A histidine on a helix of archaeal endonuclease V stood out as a polar ring in a largely hydrophobic site. Phenylalanines, leucines and isoleucines lay around it, and a nearby loop supplied an arginine. A 63-residue minibinder with three helices was modelled against this surface.

Target sequence: MNDSFETLEHIGGVDASYRDRHAYGSCVVLNRAMDVLEVATSMTKVTFPYIPTFFSYHEFPVVKEAVQKVKTRIDLLFVDGNGLIHPRLGFASHLGIAVDLPTIGVAKNLLCGNLPRKPKEVGETQPVRLNDEVVGYAAKTYKTANPIYISPGHRISLDSARRITFDFCEYKLPEPIRNAHKESKRLRSHSM

Starting binder sequence: MKKRLTPDEMKKIAEILDKFFEKHPNSNPKEALQDLVSDFEKLAKASNSELVKELLEEIKKAL

Co-folded model of the target and the binder:
Amino acid sequence: MNDSFETLEHIGGVDASYRDRHAYGSCVVLNRAMDVLEVATSMTKVTFPYIPTFFSYHEFPVVKEAVQKVKTRIDLLFVDGNGLIHPRLGFASHLGIAVDLPTIGVAKNLLCGNLPRKPKEVGETQPVRLNDEVVGYAAKTYKTANPIYISPGHRISLDSARRITFDFCEYKLPEPIRNAHKESKRLRSHSM
Amino acid sequence: MKKRLTPDEMKKIAEILDKFFEKHPNSNPKEALQDLVSDFEKLAKASNSELVKELLEEIKKAL
């Protein structure tokens, strides 16, 4: 998988949650200085059964809608979910294909693959292998936090996914994801 | 050794899912799921992928 983006000036982040048959999605857009330029949100009632293989299946439509509501050009999208660290089609890969944007998947837990040891030092990464291929990295991004798991979703290389993720981490998570998470929680809390 | 989905297979799966979400999640869930099964059956035959076949079986269990 190769890089396919011309600039890196507007970086998006998405998050979603599901509660009581409702899905809540958010998309935020940041500049390189980490200023929030735009926020879009969406909510819908989910009326079809859950299919376990599609872990984020109930959340996909609202996240796609949130991204499509954004007016600011997005050069790359951070997704709370996996790209290539997935047995089939990760949420970050699915979303990236559907909106045709470069995507990086970031997860808090290892879903699948082989990781012989975790990274210890801030800045350290360890490869995650699936069927003897590197599909992503476990990354130590903050001194007091457990590692995150970085994988390419769409239109981005392994090396760029790793490097760019570190560029946007002030704490454990990339700032675009941290901001998107705050917005999806606010939306869910107000939709009582 | 299990194969990973190819980029072409991922694109075709995403297109099938986009069609599914666009048409039917709010109008007739059973009919929408049957259309999804049909689309994945065609993909499984064309690709001969064990991963696509496994995905198809999981979808059928939701019916």

Every structure, gain and loss described here was estimated by computation, and none was measured. Each variant was made from the current lead, initially the starting design, and its edits were kept only if it surpassed that lead.

The first variant had aspartate in place of Ala14, tryptophan in place of Leu17 and methionine in place of Leu33. On binder helix 1, Ala14 had rested on target Ile97, and Leu17 on target Phe54, Tyr57 and His94. Leu33, on helix 2, had touched target Pro49. The modelled interface deteriorated, and no reliable binding geometry emerged. A charge and a bulky ring probably fitted poorly in this close, hydrophobic packing.

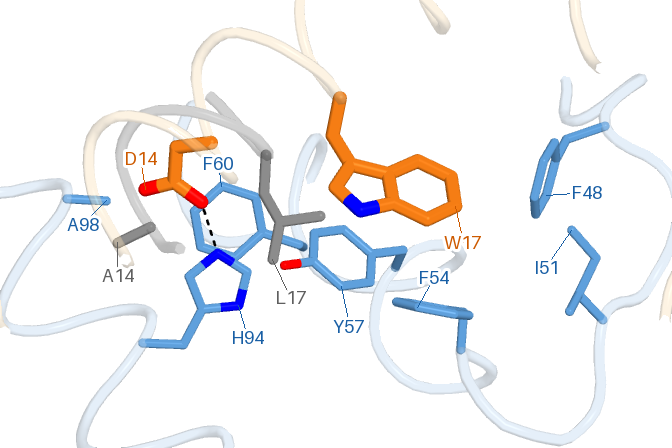
Tryptophan in place of Leu17 and aspartate in place of Ala14, with old side chains gray, new ones orange, and target residues, including Phe54, Tyr57 and His94, blue. These views use one predicted model apiece and draw its polar contacts as dashes; a bond that most other predictions lack is treated as absent in the text.

Next came isoleucine in place of Lys11 and alanine in place of His24, both on helix 1. Lys11 had only grazed target Ile97, and His24 had lacked a consistent partner. The modelled interface improved, and both edits entered the current lead. Ile11 packed against target Ile97, Ala24 brushed target Phe48, and binder Asp18 gained a hydrogen bond to target His94, although binder Lys2 neared the similarly charged target Arg88. Nonpolar side chains plausibly suited their nonpolar neighbours better.

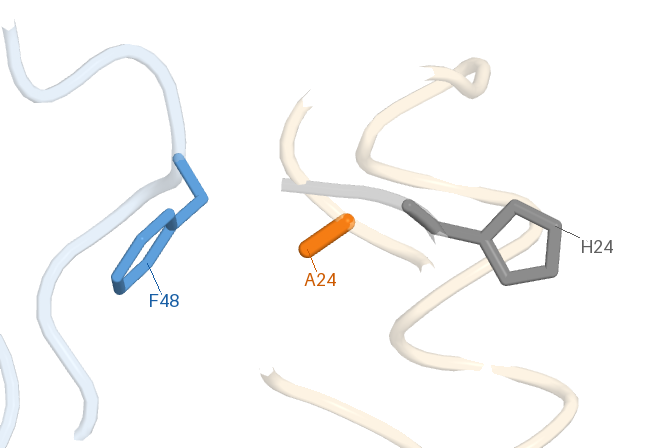
Alanine in place of His24, beside target Phe48.

Glutamate in place of Ala14 was combined with valine in place of Leu17 and tyrosine in place of Phe21. Alongside the other two on helix 1, Phe21 had nestled among target Phe48, Tyr57, Phe60, Pro61 and His94. The modelled interface deteriorated sharply, leaving the binder's position uncertain. Burying a carboxylate and a hydroxyl may have been costly, and valine had less reach than leucine.

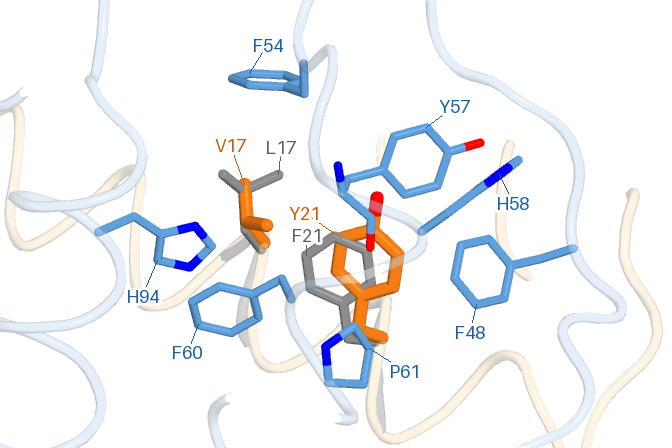
Tyrosine in place of Phe21 and valine in place of Leu17, overlaid on the earlier pose near target Phe54, Phe60 and His94.

Another variant carried glycine in place of Met10, leucine in place of Phe21 and valine in place of Ile59. Phe21 had filled the aromatic cluster, Met10 on helix 1 had contacted target Leu84 and Leu89, and Ile59 on helix 3 had met target Phe54. A large deterioration followed, with no dependable model of the complex. All three edits removed hydrophobic bulk, and glycine may also have loosened the helix.

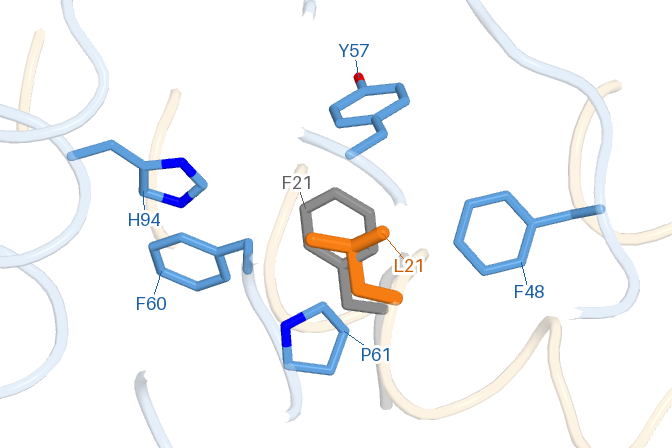
Leucine in place of Phe21, among target Phe48, Tyr57, Phe60, Pro61 and His94.

Phenylalanine in place of Lys2 came with leucine in place of both Phe20 and Glu58. In the binder's opening loop, Lys2 had made a backbone hydrogen bond to target Asn131. Phe20 on helix 1 had touched target Ile51, while Glu58 on helix 3 had hydrogen-bonded to target Thr53 and formed a salt bridge with target Arg88. The modelled interface deteriorated greatly, and its contacts were unresolved. Leucine's inability to make either polar interaction of Glu58 was one possible cause.

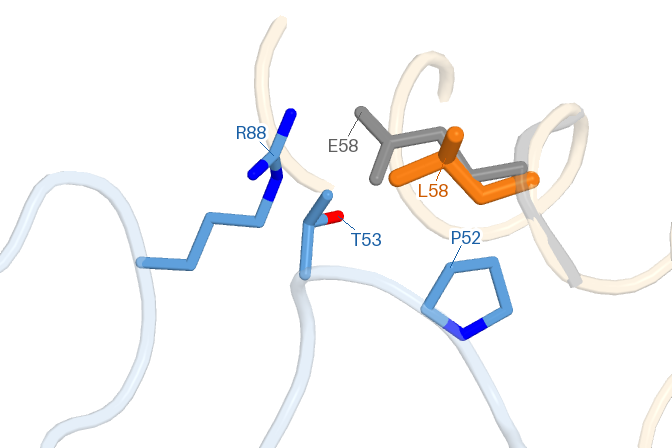
Leucine in place of Glu58, near target Pro52, Thr53 and Arg88.

Helix 1 then received tryptophan in place of Ala14, tyrosine in place of Asp18 and methionine in place of Phe21. The old residues had faced target Ile97, His94 and the aromatic cluster, respectively. The modelled interface deteriorated severely, and the binder could not be placed with confidence. Two large rings probably crowded the target helix, while methionine lacked phenylalanine's flat face.

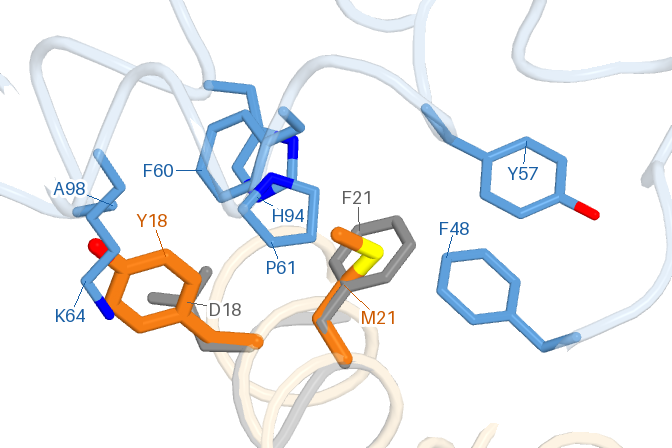
Methionine in place of Phe21 and tyrosine in place of Asp18, overlaid on the earlier pose near target Phe60, Lys64 and His94.

The next edits were tyrosine in place of Arg4, leucine in place of Met10 and arginine in place of Asp18. From the opening loop, Arg4 had lain against target Leu130 and Val135 and paired with target Glu133. Met10 had touched target Leu84 and Leu89, and Asp18 target His94. The deterioration was large, with no trustworthy arrangement predicted. Tyrosine could not keep the salt bridge, and Arg18 may have been repelled by target Lys64.

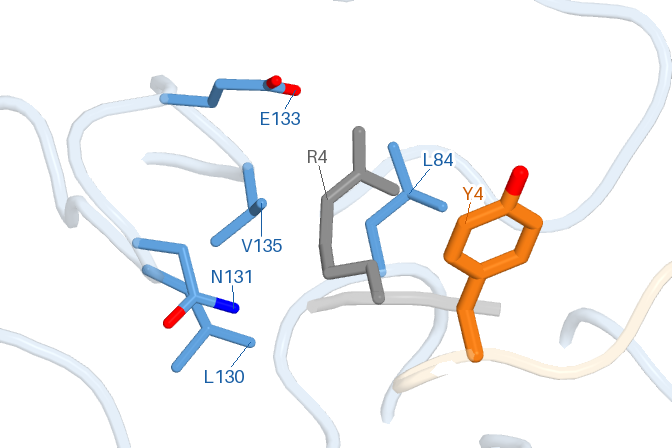
Tyrosine in place of Arg4, near target Leu130, Glu133 and Val135.

Asparagine in place of Lys2 accompanied isoleucine in place of Ala14 and serine in place of Phe40. The first two had contacted target Asn131 and Ile97, while Phe40 on helix 2 had skimmed target Phe54. The modelled interface deteriorated markedly and lost its defined geometry. Isoleucine may have been too bulky at position 14, and serine may have weakened the binder's own core.

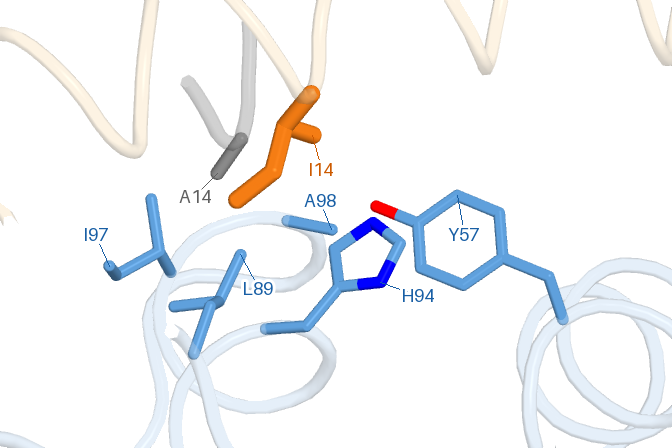
Isoleucine in place of Ala14, near target Leu89, His94 and Ile97.

A further variant placed tryptophan in place of Arg4 and glutamine in place of both Glu22 and Leu55. Arg4 had paired with target Glu133, Glu22 on helix 1 had just reached target Lys64, and Leu55 on helix 3 had leaned on target Thr53, Phe54 and Arg88. The modelled interface deteriorated steeply, and no new contacts could be assigned. Losing both a charge pair and a hydrophobic contact offered a likely explanation.

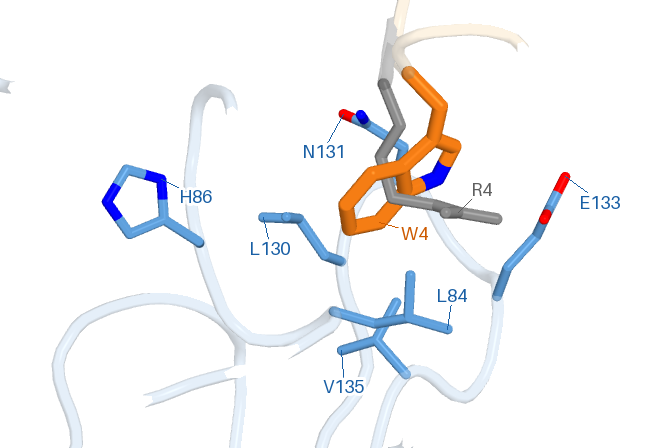
Tryptophan in place of Arg4, near target Leu84, Leu130 and Glu133.

Three edits preserved charge: lysine in place of Arg4, glutamate in place of Asp18 and aspartate in place of Glu58. The original polar partners had been target Glu133, His94, and Thr53 with Arg88, respectively. The modelled interface deteriorated. All those interactions survived, and Glu18 added packing on target Phe60, Lys64 and Ala98, with a salt bridge to that lysine. However, Lys4 lacked the packing on target Leu130 and Val135, and binder Phe21 lost target His94. Side-chain shape apparently mattered even when charge was unchanged.

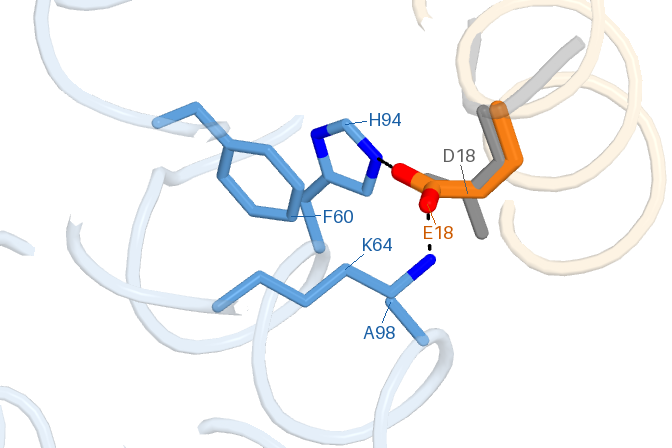
Glutamate in place of Asp18, near target Phe60, Lys64, His94 and Ala98.

Glutamine in place of Lys3 was tested with phenylalanine in place of Leu5 and isoleucine in place of Leu17. In the loop, Lys3 had grazed target Asn131 and Leu5 had rested on target Arg88 and Leu89, while Leu17 had met target Phe54 and His94. The modelled interface deteriorated greatly, with no settled placement. Both leucine sites stayed hydrophobic, suggesting that a ring or a shifted branch could spoil the fit.

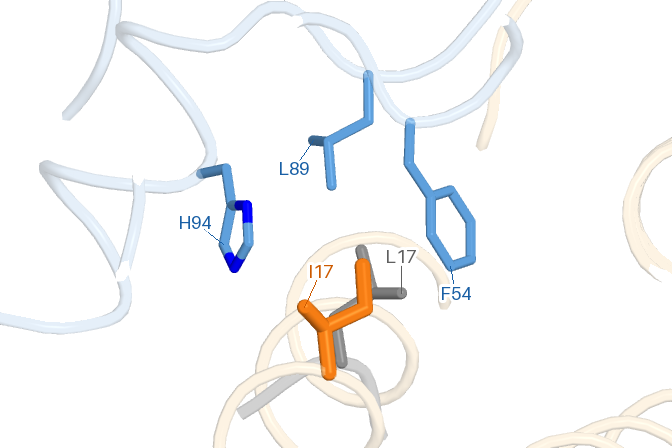
Isoleucine in place of Leu17, near target Phe54, Leu89 and His94.

Then came glutamine in place of Arg4, tryptophan in place of Asp18 and tyrosine in place of Leu55, whose partners had included target Glu133, His94 and Phe54, respectively. The modelled interface suffered a large deterioration and became uncertain. Glutamine gave up a charge, and the two rings may have needed more room than was available.

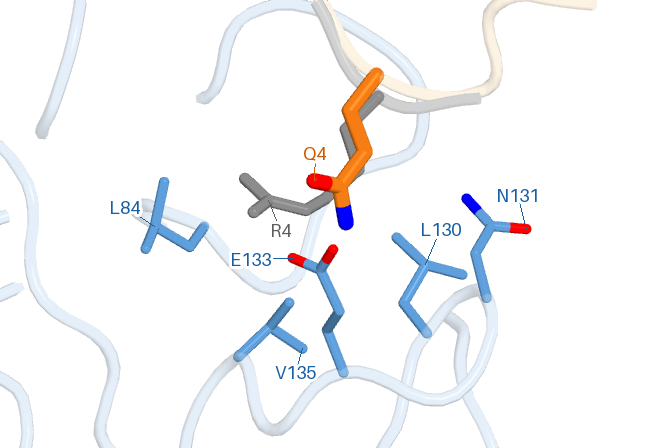
Glutamine in place of Arg4, near target Leu130, Glu133 and Val135.

Near the amino terminus, leucine in place of Lys3 joined histidine in place of Arg4 and tyrosine in place of Met10. These positions had faced the target's Leu130 to Val135 segment and its Leu84 and Leu89. Again the modelled interface deteriorated sharply, leaving no reliable contacts. Histidine probably lacked arginine's reach and charge, and tyrosine lacked methionine's flexibility.

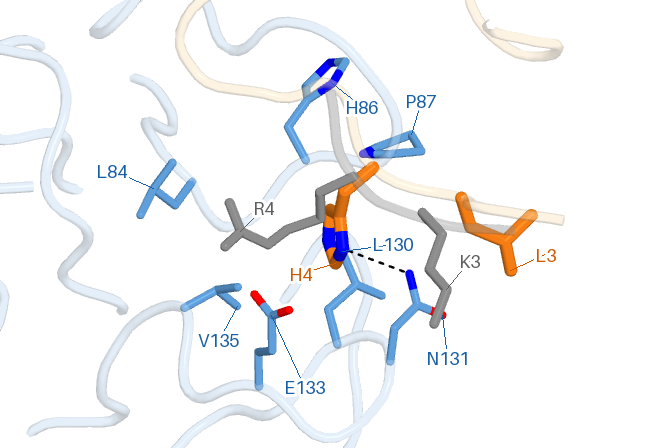
Histidine in place of Arg4 and leucine in place of Lys3, near target Leu130, Asn131 and Glu133.

Methionine in place of Arg4 appeared with proline in place of Ala14 and glutamine in place of Phe21. The old side chains had engaged target Glu133, Ile97 and the aromatic cluster. The deterioration was severe, and the predicted orientation doubtful. Proline probably distorted helix 1, while glutamine brought a polar amide into hydrophobic surroundings.

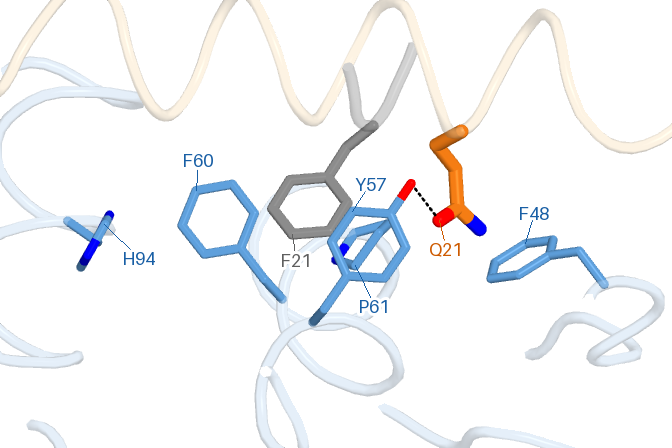
Glutamine in place of Phe21, among target Phe48, Tyr57, Phe60, Pro61 and His94.

Another combination was serine in place of Glu22, aspartate in place of Phe40 and arginine in place of Glu58. The first two had lightly touched target Lys64 and Phe54, and Glu58 had engaged target Thr53 and Arg88. The modelled interface deteriorated heavily, without a credible docking. Reversing the charge opposite target Arg88 probably caused repulsion, and aspartate may have disturbed the binder's fold.

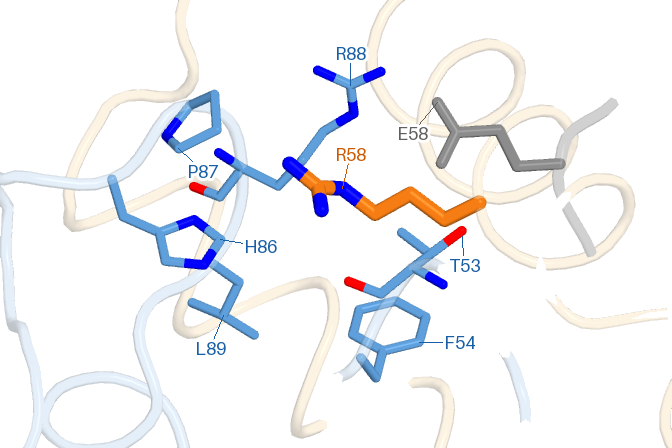
Arginine in place of Glu58, overlaid on the earlier pose near target Thr53, Phe54 and Arg88.

Proline in place of Lys3 was combined with threonine in place of Asp18 and phenylalanine in place of Ala62. Lys3 had grazed target Asn131, Asp18 had hydrogen-bonded to target His94, and Ala62 on helix 3 had scarcely reached target Tyr50. The modelled interface improved greatly, and this variant became the current lead. Thr18 kept the hydrogen bond and added packing on target Phe60, Phe62 covered target Pro49 and Ile51, and Pro3 remained marginal. Binder Met1 and Ala14 also gained contacts with target Asn131 and His94, respectively. Broader hydrophobic coverage was the likely benefit, although no single edit could be credited.

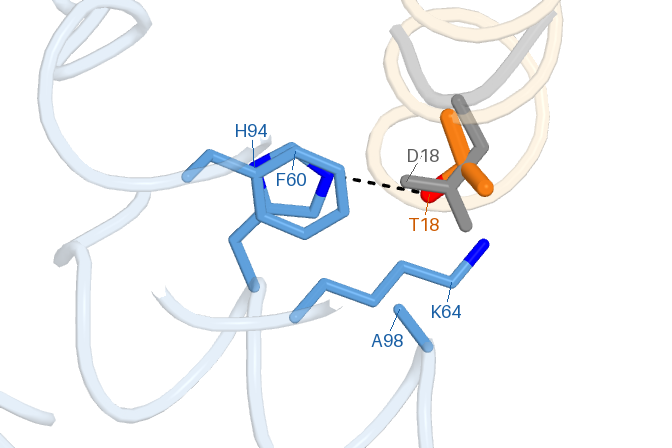
Threonine in place of Asp18, near target Phe60, Lys64, His94 and Ala98.

Histidine in place of Met1 came with isoleucine in place of Lys2 and phenylalanine in place of Pro29. The first two had contacted target Asn131, with Lys2 also near target Arg88, and Pro29 on helix 2 had touched target Phe48. The modelled interface improved, and all three edits were kept. Phe29 spanned target Phe48, Pro49 and Ile51, while His1 and Ile2 preserved the contacts with target Asn131. Binder Arg4 lost target Glu133 and Val135 but hydrogen-bonded to the backbone of target Leu84, which binder Met10 no longer packed against. Wider packing and relief of charge repulsion may have outweighed those losses.

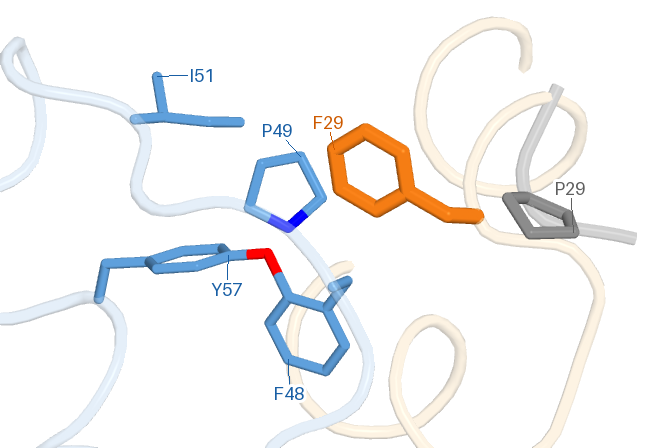
Phenylalanine in place of Pro29, near target Phe48, Pro49, Ile51 and Tyr57.

This variant was the best overall, with a confidently modelled interface that had improved greatly over the start. It carried His1, Ile2, Pro3, Ile11, Thr18, Ala24, Phe29 and Phe62.

Final binder sequence: HIPRLTPDEMIKIAEILTKFFEKAPNSNFKEALQDLVSDFEKLAKASNSELVKELLEEIKKFL

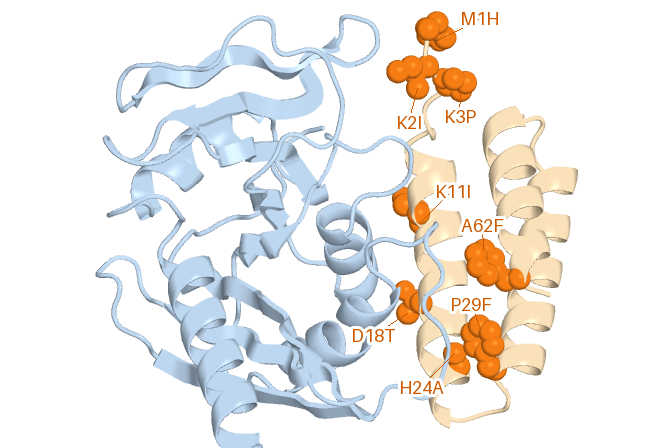
The final complex, with the target pale blue, the binder pale orange and side chains that differ from the start as orange spheres.

The predictions favored a closely fitted helix 1 around target His94: a small alanine at binder position 14, leucine at 17, a compact hydrogen-bonding threonine at 18 and phenylalanine at 21. They favored aromatic rings at 29 and 62 over the target loop from Phe48 to Pro52. Around target Arg88 and Leu89, the preferred designs retained hydrophobic Leu5, Met10 and Leu55 and acidic Glu54 and Glu58, with a neutral residue at 2. Arginine remained preferred at 4, perhaps for its packing and hydrogen bonding as much as its charge.

Because edits always came in groups, each preference was an inference. The predictions disfavored combinations that put bulk, charge or proline at 14, put long or large side chains at 18, reshaped 17 or 21, made 40 polar, or replaced binder Arg4, Met10, Leu55 or Glu58. They favored preserving the central fit while extending hydrophobic contact at its edge.